Nanobody substitutions against UPF0146 protein Mhun_0915

Target, UPF0146 protein Mhun_0915: MSGYKYIETAIARFIAGRYRSVIEVGAGTNLHTANLLFRTGILIRCVDIIDPPLNSWIPYVKDDVSDPEPGLYQGCDCIYAIRPVEEMIPPLIRLAHSVHADLVVYHLGFEGAARPAPLPGCEVPLHIYVKN

Starting nanobody, numbered sequentially rather than by an antibody scheme: QVQLQESGGGLVQAGGSLRLTCALSERTEDIYQFGWFRQPPGKEREFVASLSLRLGFTHYTDSVKGRFTISRDNAENTLYLQMNSLKTEDTAVYYCAALAPGLTDDFSGIIYWGQGTQVTVSS

Here is the predicted structure of the unmutated complex.
């Protein structure tokens, strides 16, 4: 595994090859994947509980996925998250179901919980938690 | 390849309104997204508003929500920013921008920028 730019690019390539309107949840300050997807025209917005960056064109909205703003997530076919804390997974699943979006998550594994296997043929561990 | 030209800036009293216009040099059917940015005196350029043509969403920075409206006239190839209830902190050079597909792969999208128009809001 070469570095976080390699990981973020592999995530972006998978998402852009499969989905047409996407939202990143838990985006934080590492916007490399989001910027790549923005350049394809398919990124609706990034979402996190932190304040949005002021000097970025990437749409970034403050929201808590555990108590989500109802209209904020409509219109996407994929919600994705990169290294979310494990506590985010149940609310992400509920959110993805409620808006009929797939949920794609990059992580290296969580202790003690049943999880979908990573997708075969991917260079990075991507997991589809919700598939519609 | 795409050229953008802003107009409609000027001097206005606080509480007033201005409409900025951004003309595109040619018909462009492949634009993914339009945006407005501003650079206040002595500060970095900051995002103001965007309109995704591909996805159909608008987005506004918090400080302008409810006061500014981004819109487009497709027939005239023109982007607008309607600015109402102007405040002195809205003083800035305003830039329009367009995101277009690149020539090679999906990640090669190109951002075109206008030259800017000055907006000055006096108390």
């Amino acid at each position: 595994m070469s570095g976080y730019k390699y990981i973020e690019t592999a995530i972006a390539r998978f998402i852009a090859g499969r989905y047409r309107s996407v939202i990143e949840v838990g985006a934080g300050t590492n916007l490399h994947t989001a910027n790549l997807l923005f350049r394809t025209g398919i990124l609706i917005r990034c979402v996190d509980i932190i304040d949005p960056p002021l000097n970025s064109w990437i749409p970034y909205v403050k929201d808590d996925v555990s108590d989500p703003e109802p209209g904020l997530y409509q219109g996407c076919d994929c919600i994705y998250a990169i290294r979310p804390v494990e506590e985010m997974i149940p609310p992400l699943i509920r959110l993805a179901h409620s808006v009929h979006a797939d949920l794609v998550v990059y992580h290296l594994g969580f202790e003690g919980a049943a999880r979908p296997a990573p997708l075969p043929g991917c260079e990075v561990p991507l997991h589809i938690y919700v598939k519609n | 390849q795409v050229q953008l030209q802003e107009s409609g800036g000027g001097l206005v009293q606080a509480g007033g309104s201005l409409r900025l216009t951004c003309a595109l040099s040619e018909r462009t059917e492949d634009i993914y997204q339009f945006g407005w940015f501003r650079q206040p005196p002595g500060k970095e350029r900051e995002f103001v508003a965007s309109l995704s043509l591909r996805l159909g969403f608008t987005h506004y920075t918090d400080s302008v929500k409810g006061r500014f409206t981004i819109s487009r006239d497709n027939a005239e190839n023109t982007l607008y920013l309607q600015m109402n209830s102007l405040k002195t902190e809205d003083t800035a050079v305003y830039y329009c921008a367009a995101l277009a597909p690149g020539l090679t792969d999906d990640f090669s999208g190109i951002i075109y920028w206008g030259q800017g128009t000055q907006v000055t809001v006096s108390s």

All structures, and every gain, loss or tie in binding, are computed rather than measured.

1. After F34->L, G35->R, L55->T and I111->V, predicted binding is far worse than that of the running best, the starting nanobody. The pose shifts, and the new R35 hydrogen-bonds to the backbone of target F38. In CDR2, T55 trades leucine's contacts with target S21, I42 and I44 for one with G75. Binder positions 33, 37 and 111 all leave target W57, so lost nonpolar packing may outweigh the new hydrogen bonds.

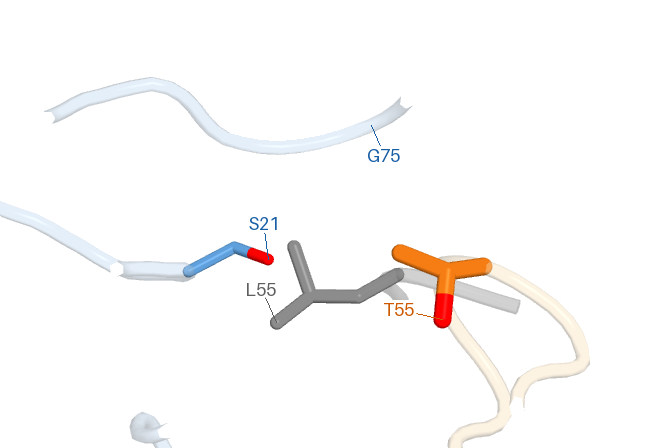
L55->T near target S21 and G75, with the old binder laid onto the new pose; in close-ups the old side chain is gray, the new one orange and the target blue. The close-ups each come from a single predicted structure, whose polar contacts are dashed; a bond that most other predictions lack is treated as absent in the text.

2. There is reason to expect that Y32->R with P101->Y makes binding much weaker. In CDR1, tyrosine 32 rests against target T40 and G41, whereas arginine only grazes T40. In CDR3, Y101 makes just glancing contact with target R39 and T40, where proline has no steady partner. Packing seems to be surrendered for little return, and the starting nanobody remains the running best.

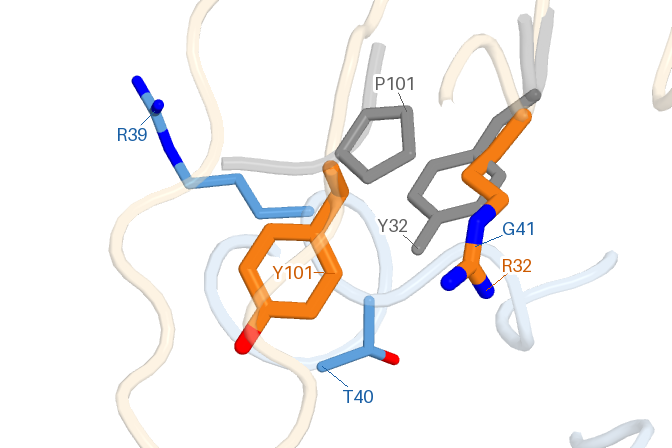
Y32->R and P101->Y with target R39, T40 and G41.

3. Following Y32->R and Q33->H, predicted affinity increases over the running best. This time R32 lies against target T40 and hydrogen-bonds to its backbone. H33 gives up glutamine's contact with target W57 but keeps F38 and adds a hydrogen bond to that backbone. Both side chains can donate to carbonyls, which are often left free near a helix end, and this may explain the gain. The pair is carried forward.

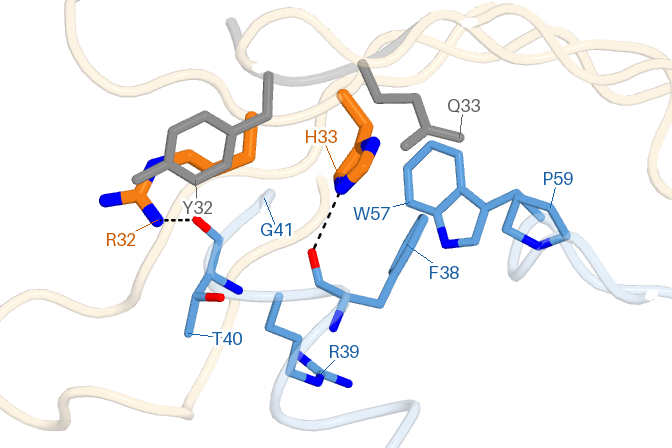
Y32->R and Q33->H with target F38, R39, T40, G41, W57 and P59.

4. With S50->W, S52->R, G109->T and I111->P, modelled binding is far worse than that of the running best, now design 3. The larger CDR2 residues both reach target F38, R52 hydrogen-bonds to the target backbone at L43 and I44, and T109 meets target R39. However, binder positions 97 and 111 lose target W57, and framework F47 loses target N55 and S56. The added bulk may unsettle the fit around the tryptophan.

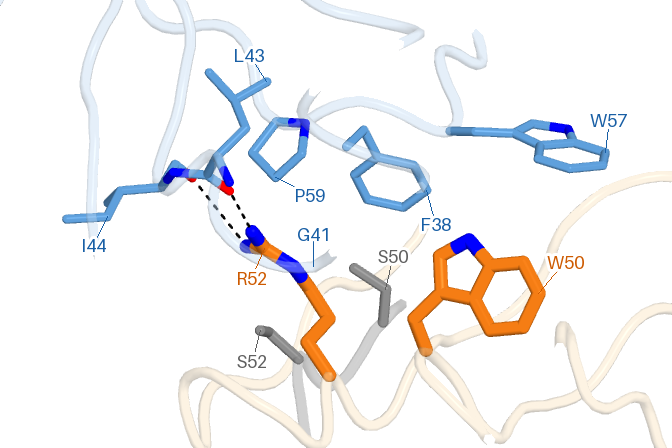
S52->R and S50->W with target F38, G41, L43, I44, W57 and P59.

5. I111->L is expected to make binding neither stronger nor weaker. Leucine sits against target W57 as isoleucine does, suggesting that this CDR3 contact tolerates a change in branching when size and nonpolar character are preserved. The running best keeps isoleucine.

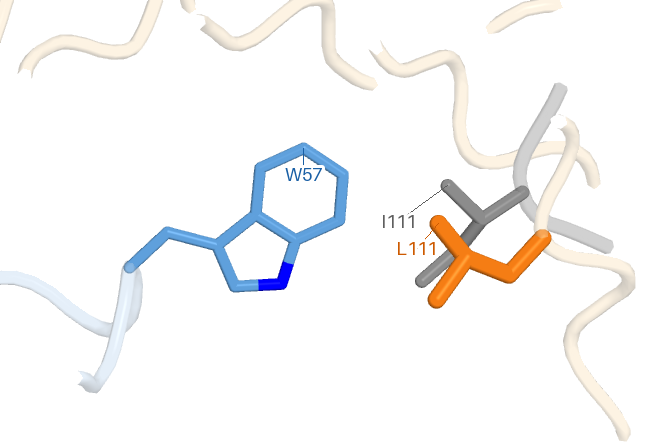
I111->L beside target W57.

6. Following G35->P, S50->T, S52->R and L99->R, predicted affinity falls far below that of the running best. The variant cannot be placed reliably on the target, so no new contacts can explain the result. In the running best, S50 touches target W57 and L99 touches target F38, R39 and W57. A charge at 99 next to the target's arginine, or a proline constraining the backbone at 35, could be disruptive, but neither is tested alone.

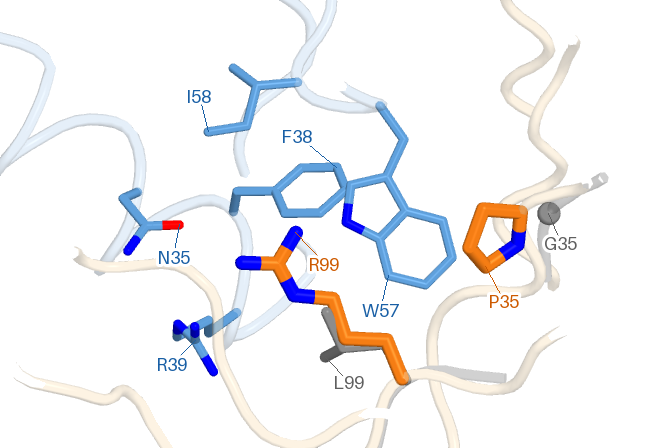
L99->R and G35->P, with the variant laid onto the earlier design's pose, near target N35, F38, R39, W57 and I58.

7. After R32->K, S50->L, L55->D and L99->M, computed binding is far worse than that of the running best. M99 retains leucine's partners, but the pose moves, and position 50 passes from target W57 to P59. K32 loses target T40, and binder H33 loses its hydrogen bond to target F38. D55 leaves target S21, I42 and I44 for a salt bridge with target R45, which apparently cannot make up for these losses.

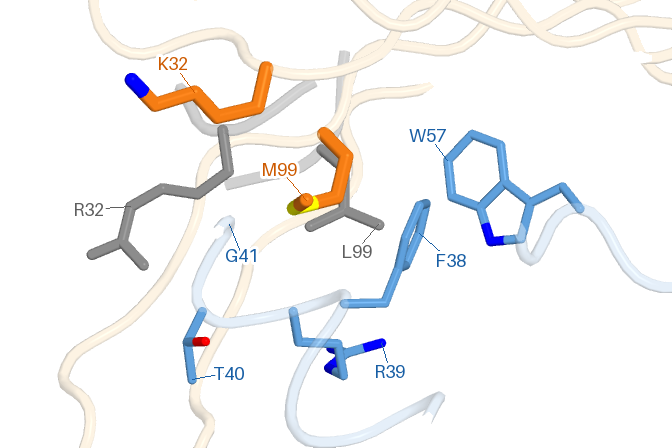
L99->M and R32->K with target F38, R39, T40, G41 and W57.

8. There is reason to expect that L55->T with F107->H weakens binding greatly. T55 keeps target S21 and I42 but no longer reaches I44. In CDR3, phenylalanine 107 lies across target A12, R13, A16, L36 and T40. Of these, histidine keeps only L36, while gaining hydrogen bonds to target H32 and, through its backbone, target R39. Both substitutions put smaller, polar groups at largely nonpolar sites, a plausible cause of the decline. Design 3 stands.

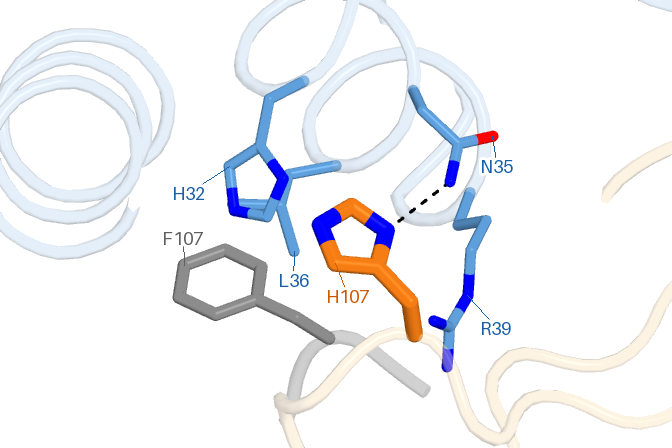
F107->H, with the old binder laid onto the new pose, near target H32, N35, L36 and R39.

9. Following G109->A alone, predicted affinity increases relative to the running best. Glycine only brushes target R39, whereas alanine settles against it. The methyl group may supply a little packing or restrain CDR3 in this setting. Alanine is carried forward.

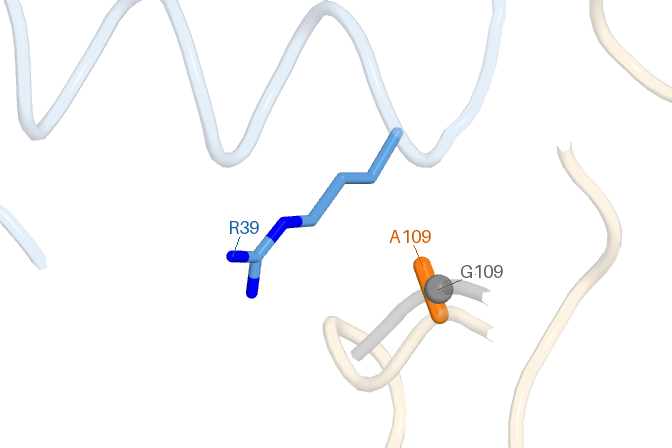
G109->A beside target R39.

10. With F57->L and I111->T, modelled binding is worse than that of the running best, now design 9. L57 in CDR2 contacts target I44 just as phenylalanine does, but the smaller, more polar T111 scarcely reaches target W57. Binder H33 gains that tryptophan, while binder R32 loses its packing against target T40. The contacts point toward position 111, without separating the two substitutions.

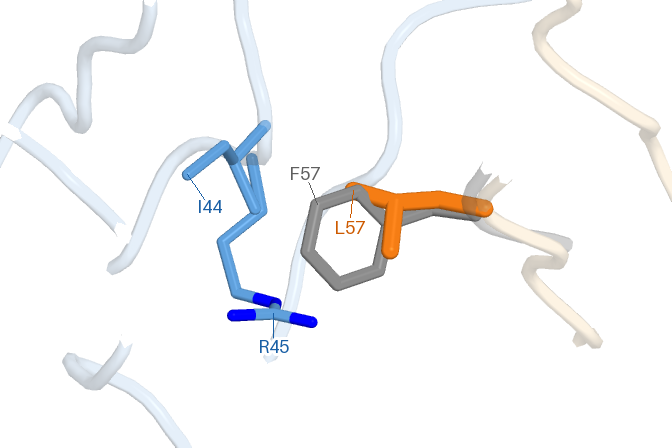
F57->L near target I44 and R45.

11. S52->N, F57->L, P101->Y and G102->L together are expected to make binding stronger. Where serine only skims target G41, the longer amide of N52 hydrogen-bonds to its backbone. Y101 now lies against target R39 and T40, L57 keeps target I44, and L102 has no steady partner, like the glycine before it. Binder H33 also gains target W57, and the backbone of binder D105 hydrogen-bonds to target R13. No single substitution can take the credit, and all four are carried forward. Both R32 and Y101 are now present, so their poor showing in design 2 evidently depends on context.

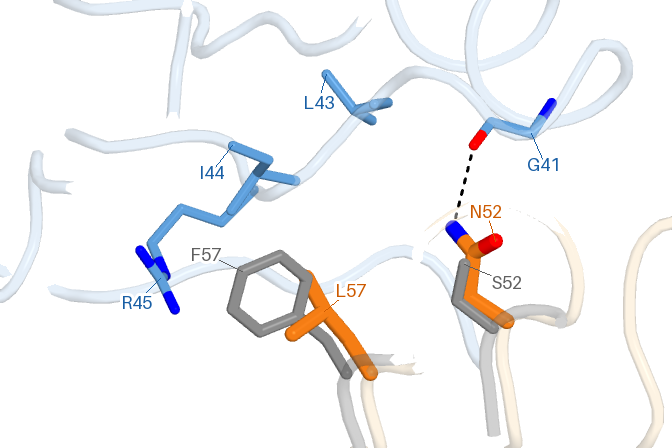
F57->L and S52->N with target G41, L43, I44 and R45.

12. Following R32->Q, D105->L, S108->W and A109->D, predicted affinity drops sharply from the running best, now design 11. Q32 still touches target T40 but lacks arginine's hydrogen bond. L105 loses the backbone link to target R13, and W108 finds no lasting contact, where serine at least grazes target R39. D109 forms a salt bridge with that arginine, but this seems too little to offset the losses.

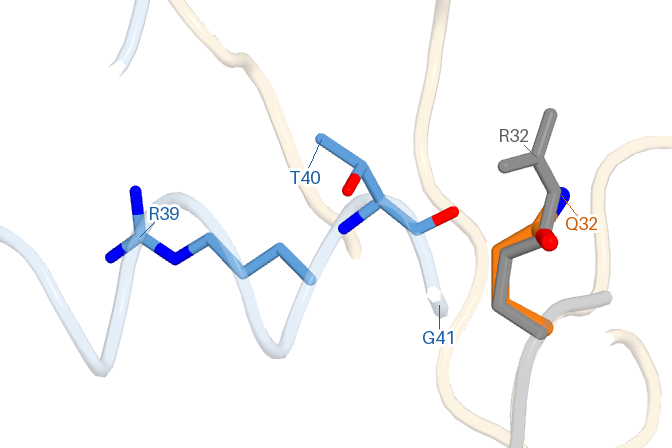
R32->Q with target R39, T40 and G41.

13. After A109->G, computed binding is on par with that of the running best. Contact with target R39 becomes marginal again, so the benefit of alanine in design 9 does not appear general. Perhaps it matters less now that binder Y101 also covers R39. The running best retains alanine.

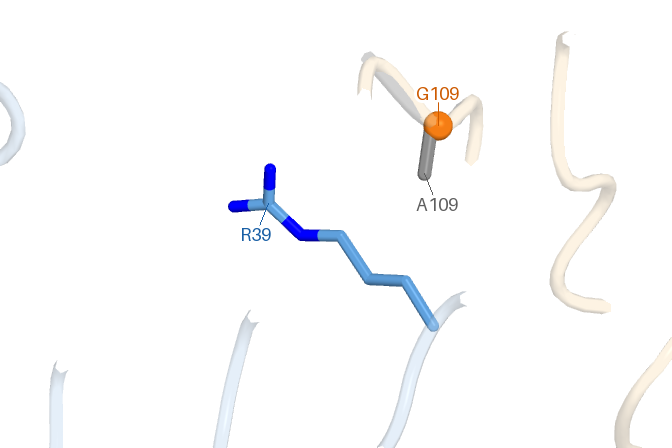
A109->G beside target R39.

14. There is reason to expect that L99->V with F107->W leaves binding about as strong as before. The shorter V99 keeps target F38 and W57 but loses R39. W107 preserves all of phenylalanine's contacts, with target T9, A12, R13, A16, L36 and T40, as well as the backbone hydrogen bond to R39. Binder H59 and I111 lose target W57 without evident net cost. Retaining nonpolar character at both substituted sites may explain the tolerance. Neither change is adopted.

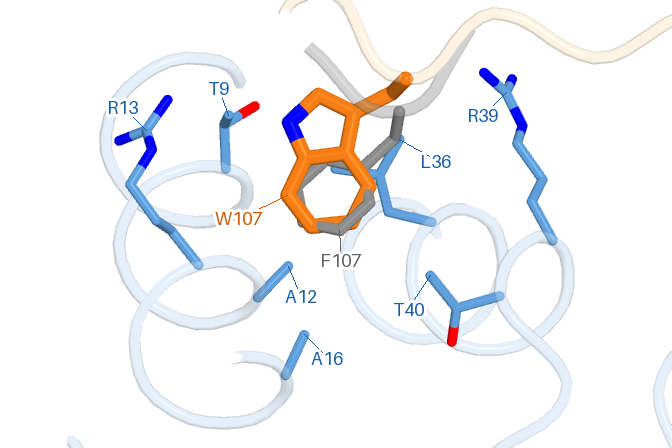
F107->W with target T9, A12, R13, A16, L36, R39 and T40.

15. Following N52->Y, L55->Y, L57->F and Y101->R, predicted affinity decreases greatly against the running best. Y52 exchanges the hydrogen bond to target G41 for one to the backbone of L43, and adds packing. Y55, however, only skims the area that leucine covers and loses target I44, which F57 still touches. R101 keeps target T40 but loses the like-charged R39. Three enlarged side chains may crowd CDR2, whose S50 and H59 also lose target W57.

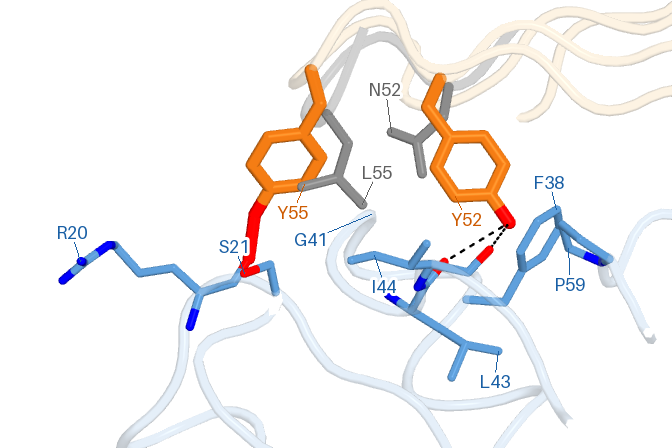
L55->Y and N52->Y with target R20, S21, F38, G41, L43, I44 and P59.

16. With F34->L, modelled binding is on par with that of the running best. Either residue at this CDR1 position has only faint contact with target W57, so the interface has little to gain or lose. Phenylalanine stays.

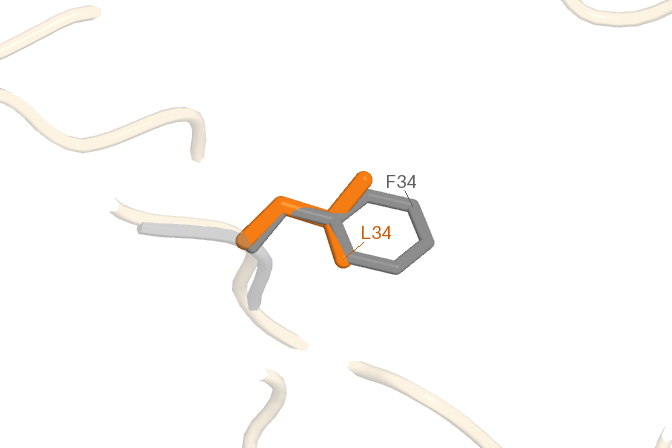
F34->L, with no target residue close enough to be drawn.

Design 11 is the best overall, with a confidently modelled interface and predicted binding far better than at the start. It carries Y32->R, Q33->H, S52->N, F57->L, P101->Y, G102->L and G109->A.

Its sequence: QVQLQESGGGLVQAGGSLRLTCALSERTEDIRHFGWFRQPPGKEREFVASLNLRLGLTHYTDSVKGRFTISRDNAENTLYLQMNSLKTEDTAVYYCAALAYLLTDDFSAIIYWGQGTQVTVSS

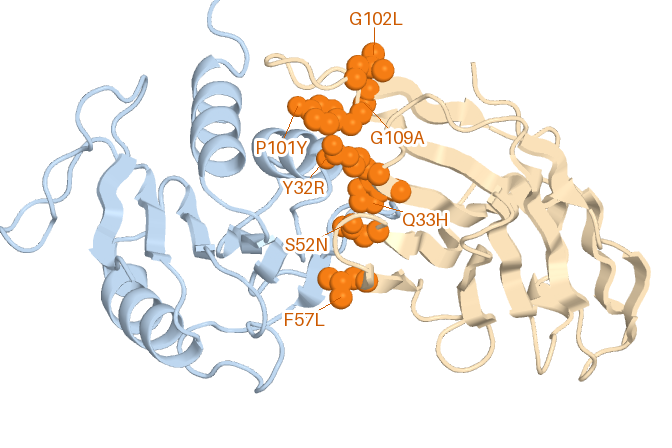
The whole final complex, with the target pale blue, the binder pale orange and side chains that differ from the start as orange spheres.

The predictions favor a binder that covers three largely nonpolar areas. Target W57 and nearby F38 are enclosed by binder H33, F37, F47, S50, H59, A97, L99 and I111, with aliphatic residues suiting 99 and isoleucine or leucine suiting 111. The helical surface from target T9 to A16, together with L36 and T40, takes a large aromatic, phenylalanine or tryptophan, at binder 107. Target I42 and I44 are served by leucine at binder 55, supported by leucine or phenylalanine at 57.

Between these areas, the predictions favor hydrogen bonds to the target backbone: binder R32 to T40, H33 to F38 and N52 to G41. Target R39 is well accommodated by tyrosine at binder 101 and a small residue at 109.

They disfavor designs that replace binder L55, put histidine at 107, shrink 111, or enlarge 50 or take 52 beyond asparagine, although each of these is seen only alongside other substitutions. Neither new salt bridge rescues its design, so charge pairing looks a poor trade for close packing and the backbone hydrogen bonds.